# Editing a minibinder against a putative restriction endonuclease

The target was a bacterial protein annotated as containing a putative restriction endonuclease domain, and its sequence may cover just one domain: MAAAAPLLASPAGAADAVAADGSEDQLFVVHDVSWEQYEAILAALGDRAGVRVTYCEGVLELMSPGGPHEGRKTILARLVEAYAEEAELPLSGYGSMTVRKRLAQRGVEPDECYVLGTVEDGEIPELAIEIIEKSGTINKLSVYAGLGVPEVWFLKKGKLSIHLLGPDGYAETERSRFLPGLDTAELTEFMVRKGDQTTVVRAWRAMLRNRGRR

The starting design was a three-helix minibinder of 67 residues: MGEAEMLDALIHYLLRVNLRKFRRRVRRTGDVEQAFAELQQDKRELAKNAGVSEEEVQRKFEEVLAE

The binder's first helix lay across a largely hydrophobic surface formed by the target's strand residues F28, V30 and L62 and helical residues I41 and L45. Next to this, the target's Q26 and backbone around S64 offered hydrogen bonds. The binder also met the target's N-terminal stretch, including L8, A14 and V18, and its second helix reached target A44.

All structures and effects on binding here are a model's estimates, presumably reasonable but never measured. Each variant was made from, and compared with, the best design so far. Residues belong to the binder unless marked as the target's.

## E3Y and Y13F

Combining E3Y and Y13F left predicted binding about unchanged, so neither was kept. Y13, in the first helix, had hydrogen-bonded to the backbone of target Q26 and S64. Lacking the hydroxyl, F13 lost those bonds and touched target L27 instead of V51, but stayed against target Q26, F28 and L62. Y3 found no stable partner. The hydroxyl therefore seemed dispensable.

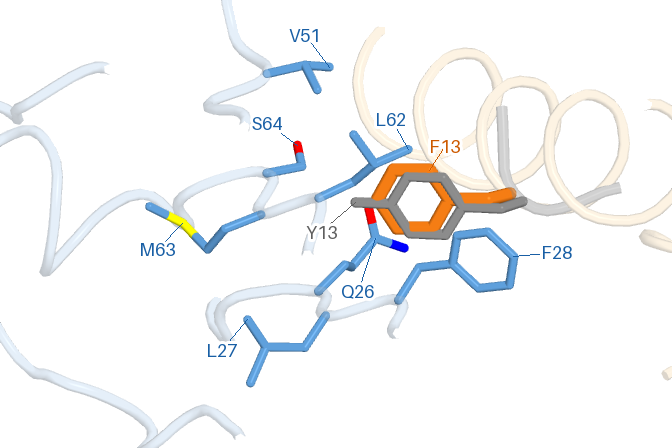
Y13F beside target Q26, F28, L62 and S64, with the old side chain gray, the new one orange and target residues blue. Each close-up shows one of several predicted models, with close polar atoms joined by dashes; the text follows the consensus of the predictions, so the two can differ.

## R16Y, R23M and V32M

R16Y, R23M and V32M brought a large predicted loss, and the binder could no longer be placed reliably. R16 had only grazed target Q26, but R23 had hydrogen-bonded to the backbone of target A17, which methionine's side chain cannot do. V32 had sat against target P11 and A15, where a longer residue might not fit. Either explanation is conjecture.

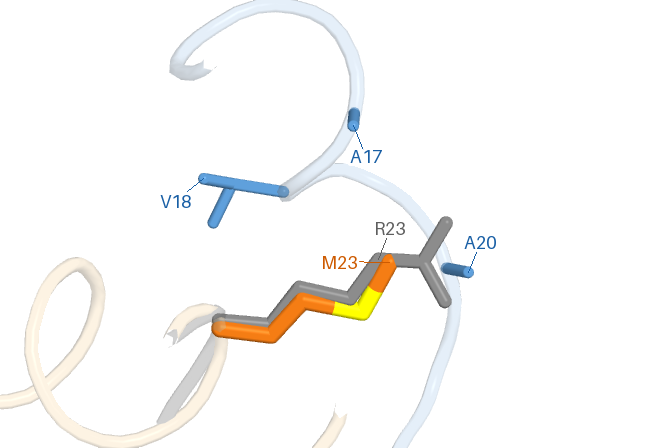
R23M near target A17, V18 and A20, with the variant laid onto the earlier design's pose.

## E3Y, Y13F and R27A

With E3Y, Y13F and R27A together, predicted binding hardly moved, and the starting design stayed. Y3 now touched target A40, and F13 again lay against target Q26, F28 and L62. Shortening R27 removed only glancing contacts around target A20, suggesting that it contributed little.

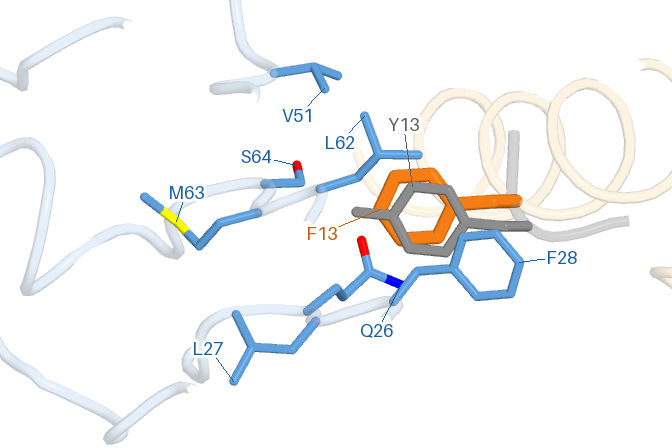
Y13F among target Q26, F28, L62 and S64.

## Y13F and A50F

Pairing Y13F with A50F gave a large predicted gain, and both were carried forward. In the second helix, A50 had made no lasting contact, whereas F50 reached target A44. F13 rested against target Q26, L27, F28 and L62, and L10 picked up target F28.

A large ring can cover nonpolar surface that alanine cannot reach. Since the earlier variants containing Y13F were neutral, A50F was the likelier contributor, though it was never tested alone.

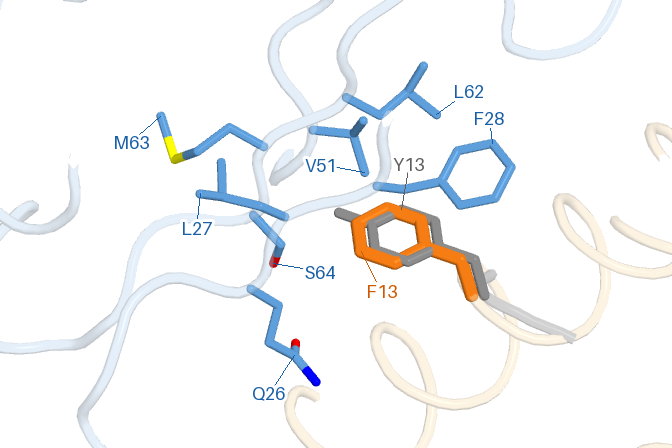
Y13F against target Q26, L27, F28 and L62.

## F13L, R20F and F61Y

The set F13L, R20F and F61Y was predicted to impair binding severely and yielded no trustworthy complex. R20, in the first helix, had hydrogen-bonded to target Q26 and the backbone of target G22, E24, S64 and P65. Arginine suits such a cluster of acceptors, while phenylalanine offers them no donor. The other edits removed the ring at 13 and added a hydroxyl near target L8, so the blame could not be assigned.

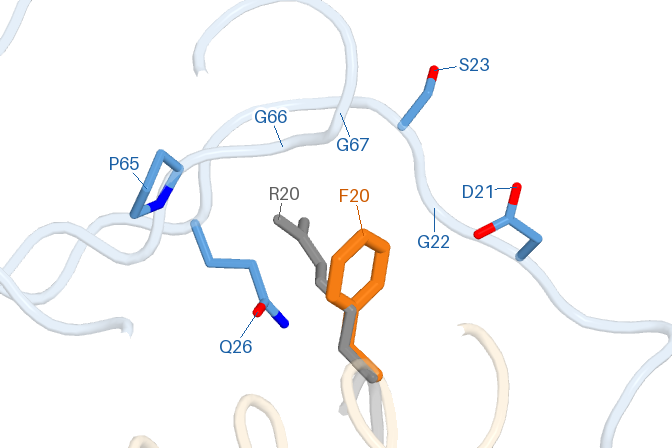
R20F near target G22, Q26 and P65, with the variant laid onto the earlier design's pose.

## D42T and E45A

Replacing two second-helix acids through D42T and E45A produced a predicted loss. Position 42 had no regular target partner either way, and position 45 only brushed target R48 before and after. Weaker attraction to that arginine is conceivable, but the contacts did not explain the result.

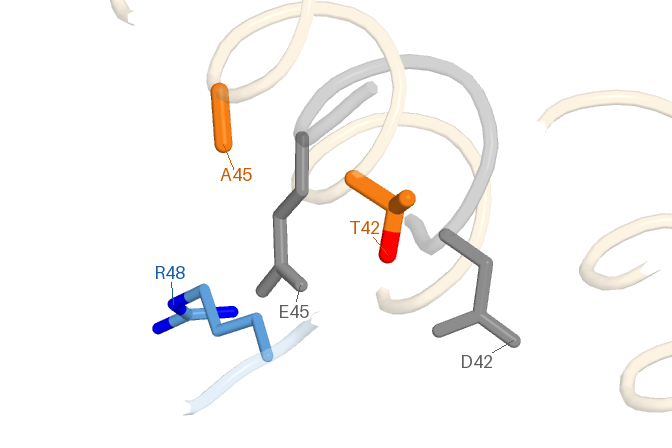
E45A and D42T, shown with target R48.

## A9V, F13L and A66L

A large predicted loss followed A9V, F13L and A66L, leaving the binder's position uncertain. A9 had sat against target F28, where branched valine might crowd the interface, while A66 had lain clear of the target. Both variants containing F13L fared badly, hinting that this strand surface favored a flat aromatic ring, although each carried other suspects.

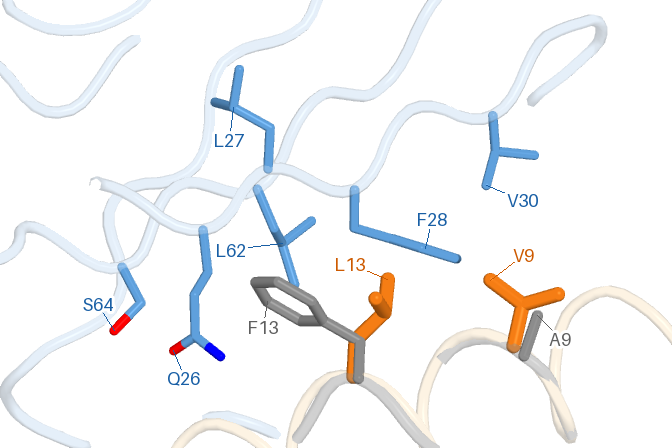
F13L and A9V near target Q26, F28 and L62, with the variant laid onto the earlier design's pose.

## L14N, E45V and L65H

L14N, E45V and L65H were predicted to weaken binding sharply. L14 had nestled against target L45, which polar N14 merely skimmed. In the third helix, H65 lost leucine's contact with target L8, and V45 no longer approached target R48. Neighbors shifted too, with L10 leaving target F28. Putting polar groups against hydrophobic partners plausibly accounted for much of the loss.

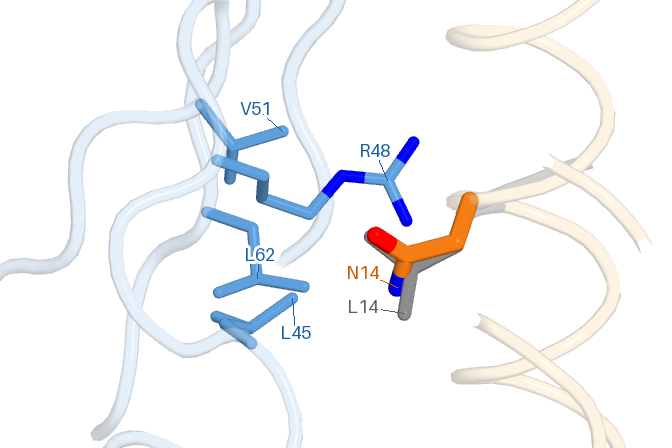
L14N beside target L45, R48, V51 and L62.

## E3Y, D8S and E38D

The combination of E3Y, D8S and E38D was predicted to improve binding and became the best design so far. Near the start of the first helix, Y3 settled against target Q37, which E3 had only grazed. Positions 8 and 38 stayed out of contact. Tyrosine's broad face may have helped, but E3Y had also appeared in neutral variants, so indirect effects of its companions remained possible.

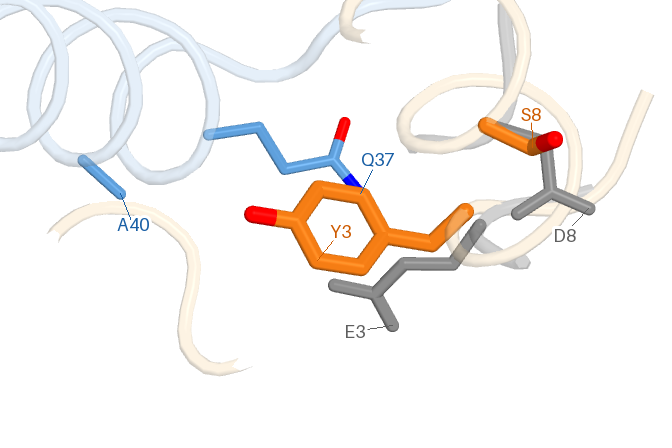
E3Y and D8S, shown with target Q37 and A40.

## G2S, L10I and R27A

A predicted gain came from G2S, L10I and R27A, and all three were retained. I10 kept leucine's contacts with target F28, I41 and L62 and added target V30, while M6 traded target I41 for V33. Isoleucine branches closer to the backbone, a shape that may have fitted this hydrophobic patch better. S2 made no lasting contact, and A27 gave up arginine's contact with target A20.

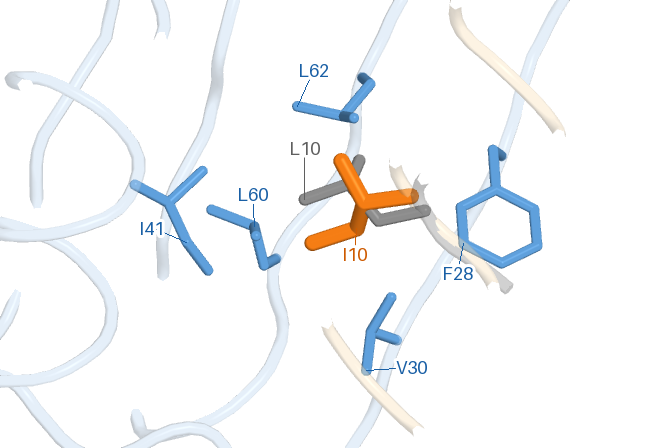
L10I among target F28, V30, I41 and L62.

## V17T, N18Y and R20E

Introducing V17T, N18Y and R20E led to a predicted loss. E20 lost all of arginine's hydrogen bonds to target E24, Q26, S64 and P65, as expected of a side chain that cannot donate to backbone carbonyls. The more polar T17 kept target S64 but lost V51, and Y18 found no partner. As with R20F, the outcome suggested a need for arginine without isolating it.

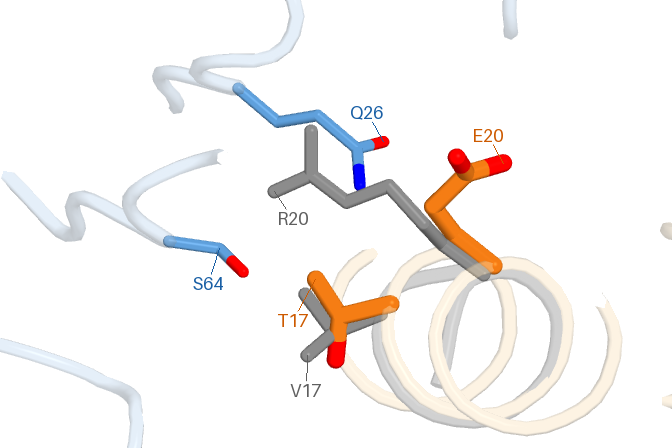
R20E and V17T near target Q26 and S64, with the old binder laid onto the new pose.

## R24V and L39F

R24V with L39F made no appreciable difference to predicted binding and was not adopted. V24 lost arginine's contact with target G66, and F39 lacked even leucine's faint contact with target L8. Both positions appeared peripheral.

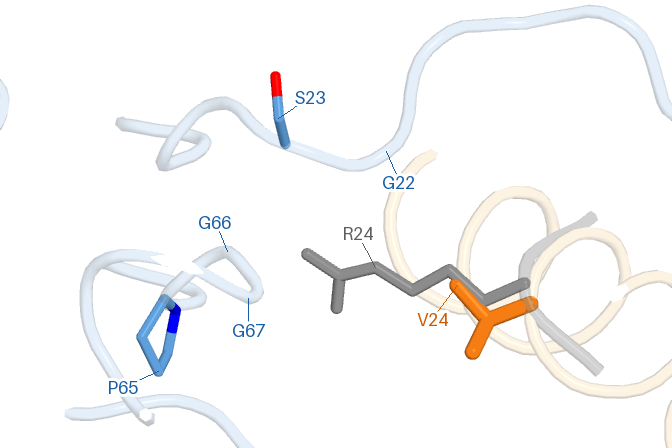
R24V near target P65, G66 and G67.

## Y3E, I10L and N18F

Two reversions, Y3E and I10L, joined by N18F, were predicted to impair binding. L10 held target F28 and I41 but lost V30 and L62. E3 only brushed target Q37, F18 scarcely reached the target, and M6 lost target V33. The thinner hydrophobic contact was consistent with isoleucine fitting better at 10.

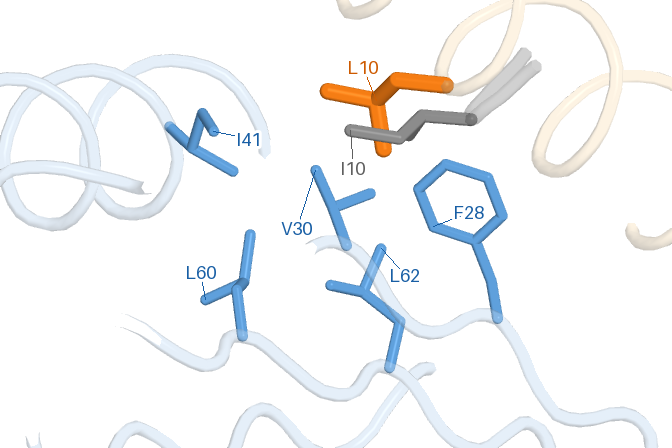
I10L beside target F28, V30, I41 and L62.

## M6W, I10L and N49W

For M6W, I10L and N49W, the predicted loss was large. W6 touched target V30 and I41 but not V33, L10 retained only target F28, and Y3 left target Q37. W49 lay against target A43 and A44 without asparagine's hydrogen bond to the latter's backbone. The bulky tryptophans may have disturbed the fit of their neighbors.

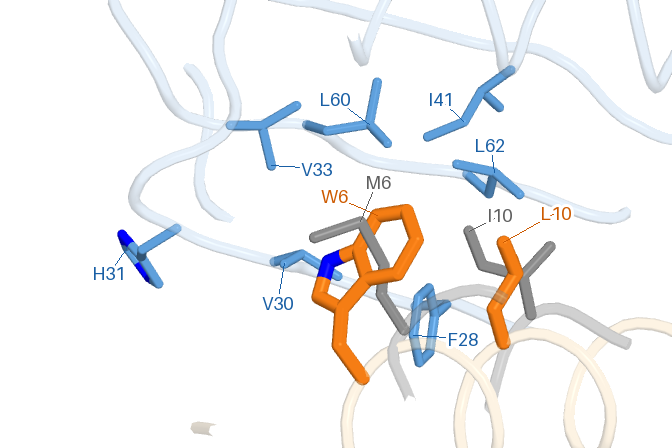
M6W and I10L near target F28, V30, V33 and I41.

## Y3E, F22Y and F36Y

Predicted binding stayed level with Y3E, F22Y and F36Y, so the best design so far stood. Y22 moved from target A14 to L8, and Y36 from target L8 to A5, suggesting that this stretch could accommodate either ring. E3 again weakened the contact with target Q37, and I10 lost target F28. Tyrosine at 3 thus seemed optional, unless the other edits compensated.

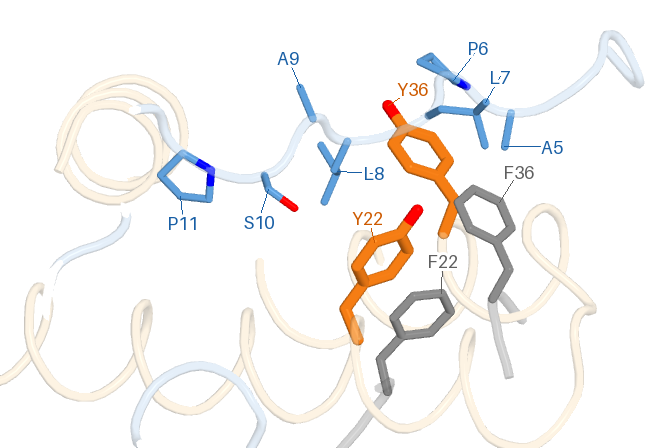
F36Y and F22Y along target residues A5 to P11.

## The overall best design

The best design carried G2S, E3Y, D8S, L10I, Y13F, R27A, E38D and A50F, with a confidently modelled interface and a large predicted gain over the start: MSYAEMLSAIIHFLLRVNLRKFRRRVARTGDVEQAFADLQQDKRELAKNFGVSEEEVQRKFEEVLAE

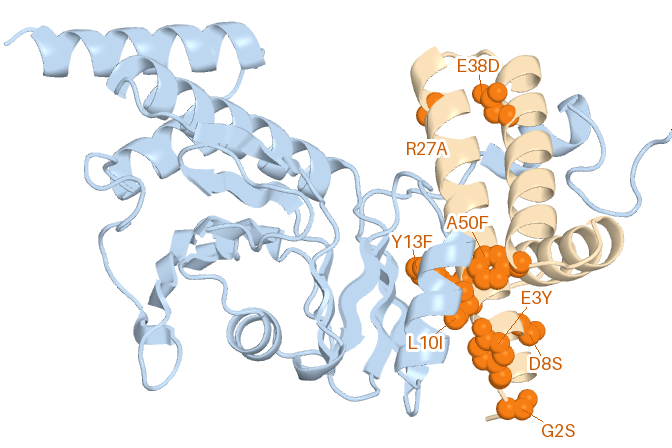
The final complex, with the target pale blue, the binder pale orange and side chains that differ from the start as orange spheres.

## What this target wants

The predictions favored a first helix fitted closely to the target's hydrophobic surface: methionine at 6, small alanine at 9, isoleucine at 10, an aromatic ring at 13, leucine at 14 and valine at 17. Beside these, they favored arginine at 20 and 23 to donate hydrogen bonds to the target's backbone. At target A44, the preferred pairing was hydrogen-bonding N49 with aromatic F50, while hydrophobic residues such as F61 and L65 covered target L8.

Positions 3, 22, 24, 27, 36 and 39 appeared more tolerant. The predictions disfavored variants that removed the arginine at 20 or 23, the ring at 13 or the acid at 45, made 14 or 65 polar, or placed tryptophan at 6 and 49. Because edits always came in groups, each of these preferences remains an inference.